The target is gluconokinase from Pseudomonadota.

Target sequence: MAKALQLIVMGVSGCGKSTVAEALAKHFGYPYLEGDSYHSIANIDKMRRGQPLNDDDRQGWLETLNSLLKKQTGGVVLSCSALKPLYRTILCDGISNPVFVYLKGDFDTILTRLQTREGHFFQGQAMLQSQFDTLIEPTGNNVITVDIRLSISEIVTQVAKELSKR

Starting nanobody, numbered sequentially along the chain: QVQLVETGGGLVQAGGSLRLSCATSGFDLEESATGWYRQAPGKERELVASINVLGGTEYADSVKGRFTISRDNAKNTISLEMNSLKPDDTAVYYCNIGNIRRPGETNWGQGTQVTVSS

All structures and binding outcomes here are computed predictions, and none comes from an experiment.

## Design 1: L54→K

The L54→K substitution is predicted to reduce affinity sharply. In the parent sequence, the best design so far, this CDR2 leucine rests against target Y38, T64 and L68. With lysine, no reliable binding arrangement emerges, probably because a charged side chain suits this largely nonpolar patch poorly. L54 stays.

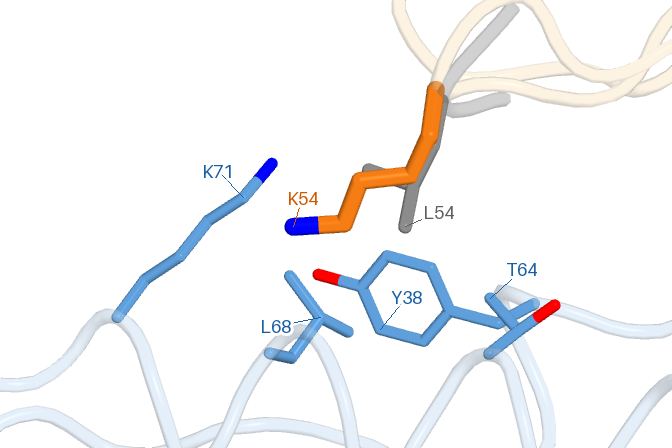
L54→K overlaid on the parent's pose near target Y38, T64, L68 and K71, with the old side chain gray, the new one orange and target residues blue. Dashes in these pictures mark polar contacts in a single prediction; a bond that most other predictions lack is treated as absent in the text.

## Design 2: V53→R

Predicted binding by the V53→R variant surpasses that of the parent. Valine at this CDR2 position only leans on target Y38. Arginine keeps that contact and adds a hydrogen bond to the backbone of target S37, which plausibly outweighs the loss of a salt bridge between binder R101 and target E34. R53 joins the parent sequence.

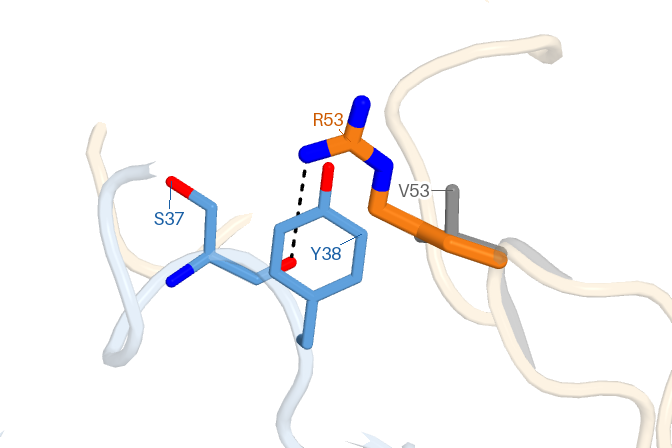
V53→R beside target S37 and Y38.

## Design 3: G104→W

The modelled interaction between the target and the G104→W variant is essentially unaffected. Neither glycine nor tryptophan makes a lasting contact from this CDR3 position, so the large ring seems to go unused, although binder R101 now lies against target E34. The mutation is dropped.

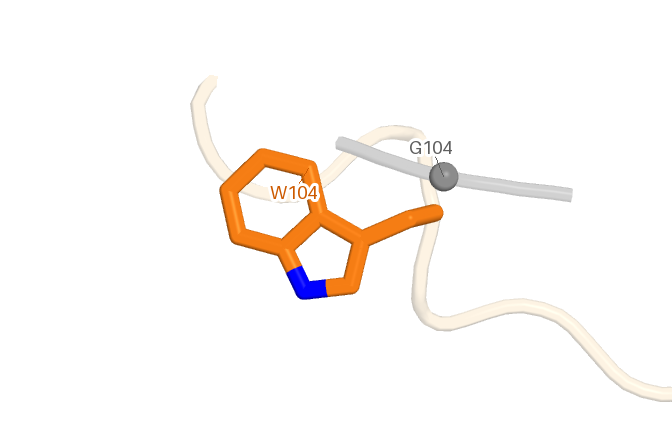
G104→W, with no target residue close enough to draw.

## Design 4: I97→D

Under I97→D, computed affinity falls steeply. The CDR3 isoleucine only grazes target I41 and R48. In the variant, the backbones of binder D97 and N99 hydrogen-bond to that arginine, but binder R102 also comes close to it, and binder A33 loses contact with target S40. Repulsion between the arginines and the cost of a charge near I41 may outweigh the new bonds. I97 stays.

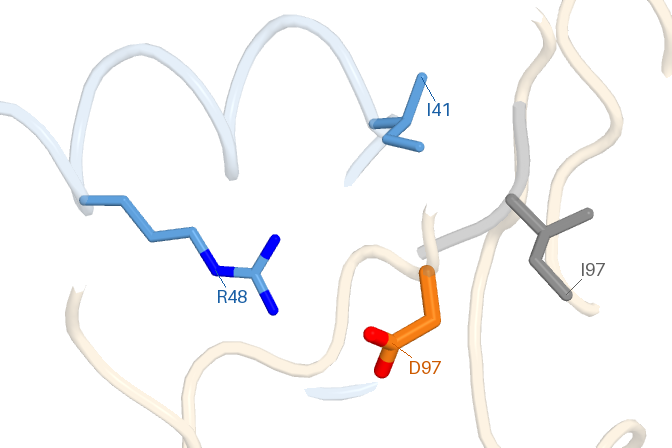
I97→D near target I41 and R48.

## Design 5: N52→L

With N52→L, the binder is expected to bind less strongly. The CDR2 asparagine lightly touches target T64, whereas leucine settles against target S40, and binder framework residue Y37 no longer packs against target D45. The new contact may come at the price of a shifted fit. N52 is kept.

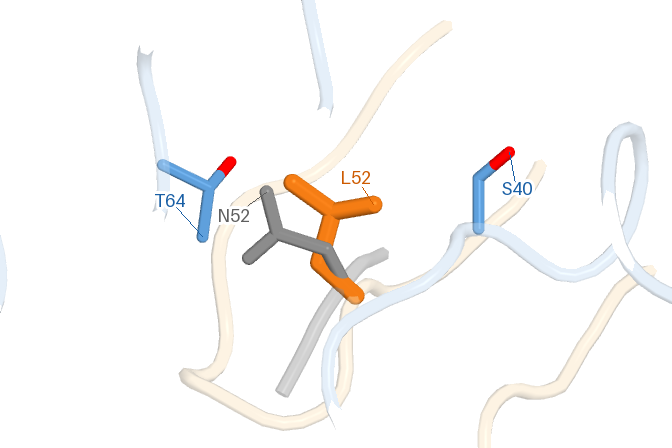
N52→L with target S40 and T64.

## Design 6: R53→L and I100→K

Together, the R53→L and I100→K substitutions greatly reduce predicted affinity, leaving no dependable pose. Leucine cannot make the side-chain hydrogen bond from R53 to target S37. Lysine puts a charge where the CDR3 isoleucine lay against target D36 and M47. Either could be responsible, and neither is carried forward.

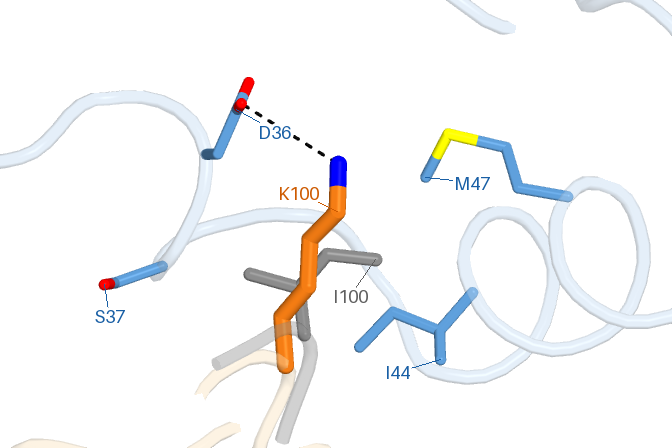
I100→K among target D36, S37, I44 and M47.

## Design 7: I97→V

Modelled binding by the I97→V variant resembles that of the parent. Valine still brushes target I41, though not R48, and binder R101 regains its salt bridge to target E34. Set beside the aspartate result, this suggests that position 97 cares more about nonpolar character than about one carbon. The parent keeps isoleucine.

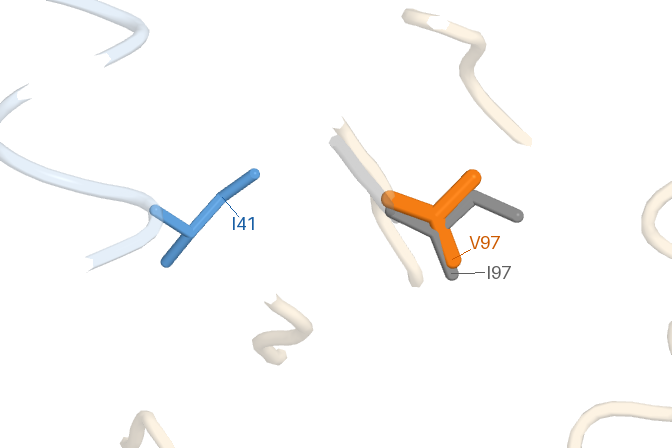
I97→V next to target I41.

## Design 8: N52→H

The predicted interaction between the target and the N52→H variant suffers. Where asparagine only skims target T64, histidine hydrogen-bonds to it and to the backbone of target Y38, but binder L54 loses its packing on T64. Both bulkier replacements at position 52 cost a contact elsewhere, which suggests that room is limited. N52 remains.

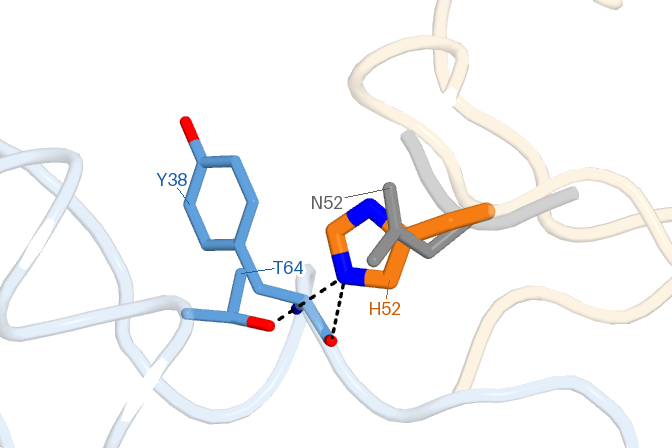
N52→H with target Y38 and T64.

## Design 9: T34→L

Under T34→L, computed affinity hardly moves. Threonine and leucine at this CDR1 position both make only glancing contact with target I41. The salt bridge from binder R101 to target E34 returns, again without a clear benefit. The parent is unchanged.

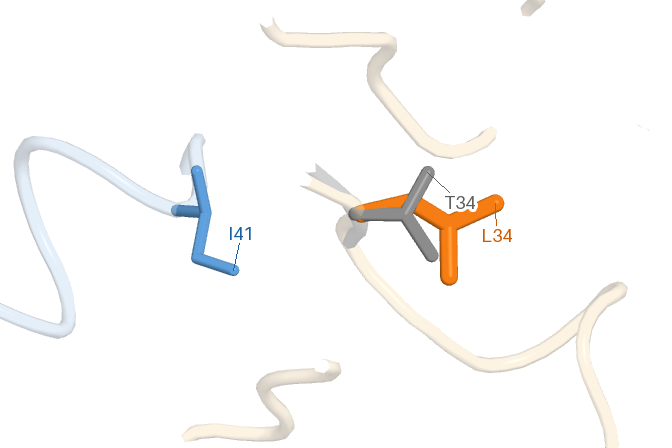
T34→L near target I41.

## Design 10: A33→M

If the binder carries A33→M, it is predicted to bind far less strongly. The CDR1 alanine fits against target S40 and I41, while the methionine variant finds no convincing pose. The two surfaces probably approach too closely here for a long side chain. A33 stays.

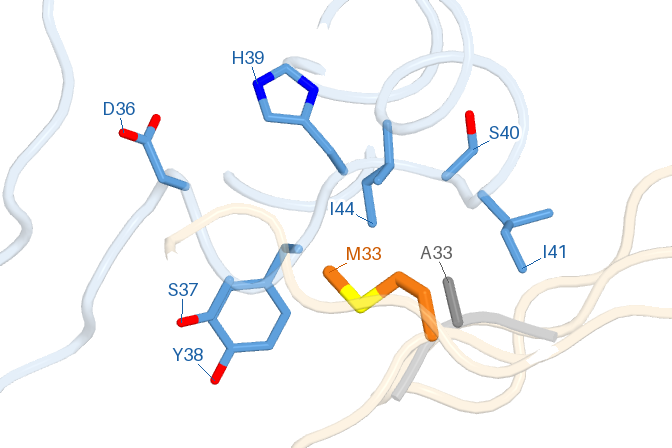
A33→M beside the target stretch from D36 to I41, and I44.

## Design 11: G35→D

The G35→D substitution lowers predicted affinity drastically. This CDR1 glycine lies just within reach of target I41, and with aspartate the complex cannot be placed confidently. A carboxylate here would probably crowd a nonpolar residue and sit unfavorably near target D45. G35 is kept.

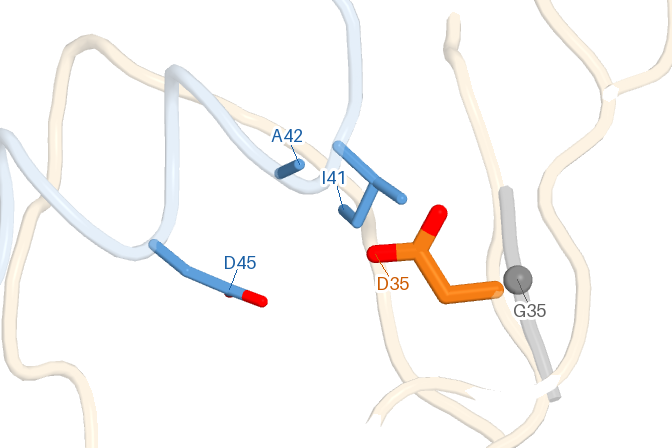
G35→D overlaid on the parent's pose near target I41, A42 and D45.

## Design 12: G98→R

Computed binding by the G98→R variant trails far behind that of the parent. The CDR3 glycine lightly touches target I41, I44 and R48, and arginine yields no trustworthy arrangement. Its bulk, its charge near R48 or the loss of glycine's backbone freedom could each contribute. G98 remains.

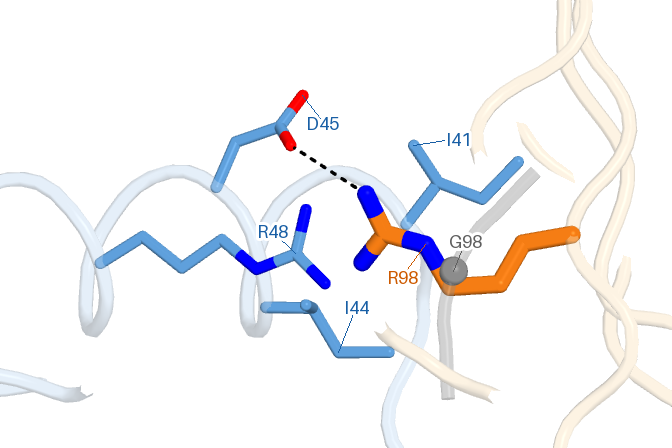
G98→R facing target I41, I44, D45 and R48.

## Design 13: I100→A and G104→Y

The modelled interaction between the target and the variant with I100→A and G104→Y benefits. Alanine keeps isoleucine's contact with target M47 and trades target D36 for H39. Tyrosine, where glycine made no lasting contact, hydrogen-bonds to the backbone of M47 and lies against target R48. Binder N99 also meets target S37, and binder R101 recovers its salt bridge to target E34.

The tyrosine hydroxyl may reach a partner that tryptophan could not, and alanine may let CDR3 settle differently, but the credit cannot be divided between them. Both mutations enter the parent sequence.

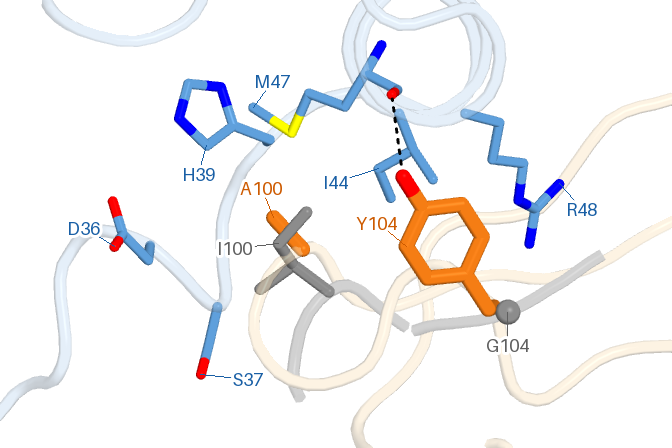
I100→A and G104→Y with target D36, S37, H39, I44, M47 and R48.

## Design 14: T34→I

Under T34→I, predicted affinity stays about level. Like threonine, isoleucine scarcely reaches target I41. The hydrogen bond from binder R53 to target S37 disappears without evident cost, a caution against resting too much on any single modelled bond. The mutation is not kept.

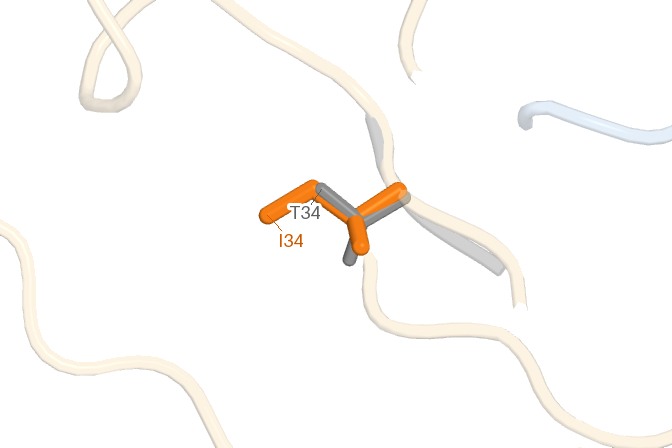
T34→I, with no target residue near enough to be shown.

## Design 15: N99→R

With N99→R, the binder is expected to bind about as strongly as before. The CDR3 asparagine rests on target S37, while arginine merely grazes target I44. Binder Y37 gains contact with target I41 and binder R53 gains a hydrogen bond to S37, but binder R101 leaves target D36. These shifts may roughly cancel, and N99 stays.

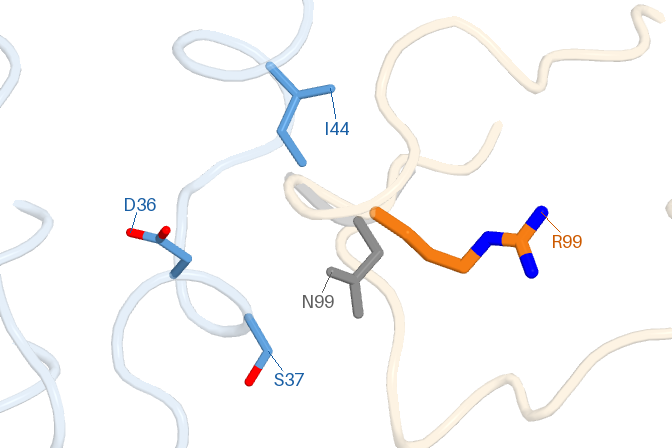
N99→R near target D36, S37 and I44.

## Design 16: T34→A

The T34→A substitution enhances predicted affinity. Alanine touches target I41 as faintly as threonine does, and nothing changes elsewhere, so the contacts do not explain the gain. Since leucine and isoleucine were neutral, a small residue may subtly help CDR1 seat itself. A34 joins the parent sequence.

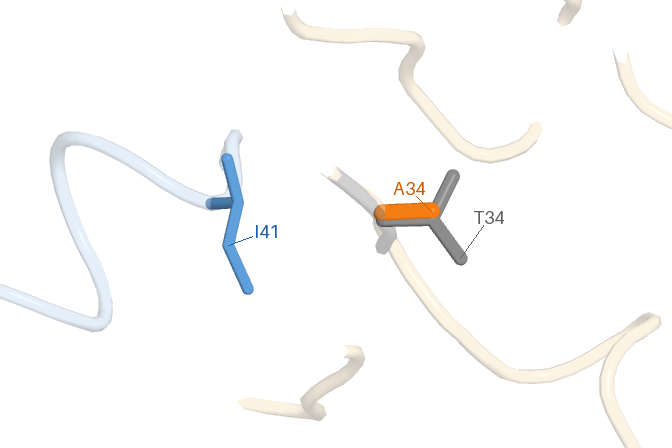
T34→A near target I41.

## Design 17: L54→H

Modelled binding by the L54→H variant trails that of the parent. Leucine covers target T64 and L68. Histidine keeps L68, meets target Y38 and hydrogen-bonds to target K71, but gives up T64. Binder N52 also loses a hydrogen bond to T64, and binder N99 loses contact with target S37. As with lysine, a polar residue seems a poorer match for this patch, and L54 stays.

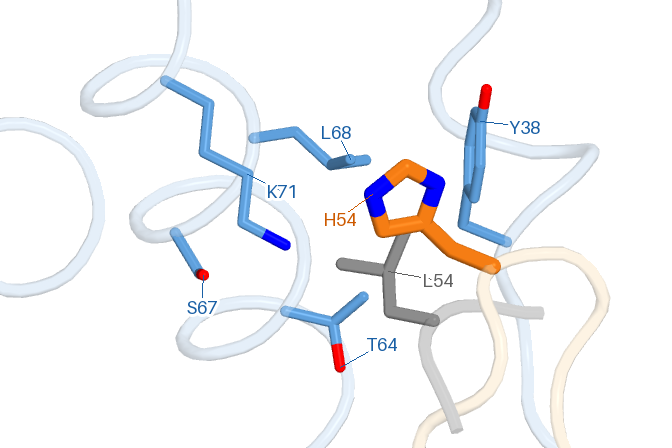
L54→H among target Y38, T64, S67, L68 and K71.

## Design 18: R53→I

The predicted interaction between the target and the R53→I variant weakens. Isoleucine still leans on target Y38 but cannot hydrogen-bond to target S37. Binder N52 and N99 lose their links to target T64 and S37, respectively, and new contacts from binder A100 to target D36 and binder T106 to target R48 apparently fail to compensate. As in the comparison with valine, arginine's length and polar tip seem preferable. R53 stays.

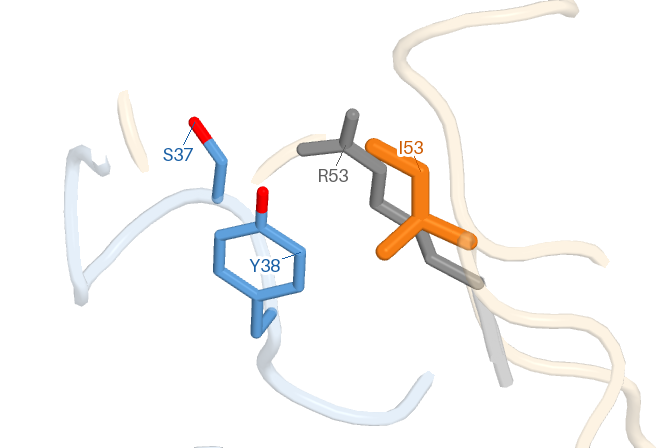
R53→I beside target S37 and Y38.

## What the target wants from a binder

The best design overall is design 16, which carries T34→A, V53→R, I100→A and G104→Y. It is predicted to bind far better than the starting nanobody, with a confidently modelled interface.

Final sequence: QVQLVETGGGLVQAGGSLRLSCATSGFDLEESAAGWYRQAPGKERELVASINRLGGTEYADSVKGRFTISRDNAKNTISLEMNSLKPDDTAVYYCNIGNARRPYETNWGQGTQVTVSS

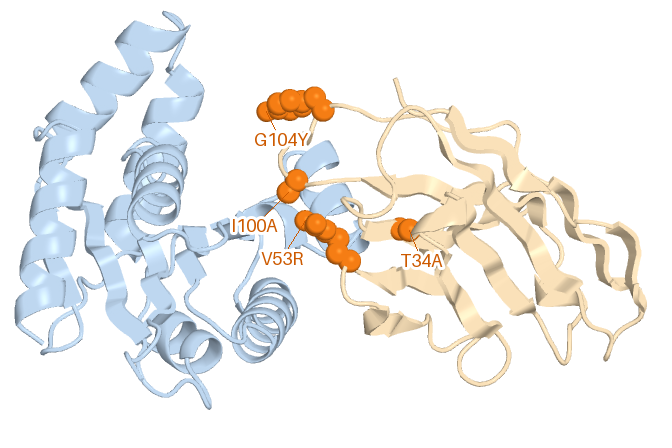
The whole final complex, with the target pale blue, the binder pale orange and the side chains that differ from the start as orange spheres.

The predictions favor a close fit around the target helix that carries I41. Binder A33 sits on target S40 and I41, framework L47 covers target I41 and A42, and framework Y37 hydrogen-bonds to target D45. Nearby, the binder does best with alanine at 33 and 34, glycine at 35 and 98, and isoleucine or valine at 97.

In CDR2, the predictions favor a compact asparagine at 52 to hydrogen-bond with target T64, arginine at 53 to span target Y38 and the S37 backbone, and a nonpolar leucine at 54 against target T64 and L68.

In CDR3, A100 rests on target M47, R101 pairs with target E34 while touching S18 and D36, and T106 and the I97 backbone hydrogen-bond to target R48. A100 and Y104 are supported only as a pair, and the tyrosine's contacts do not persist in the final model.

The predictions argue against bulk or charge close to target I41, larger residues at binder position 52, and polar replacements for binder L54. An added hydrogen bond does not appear to pay when it disturbs the surrounding fit.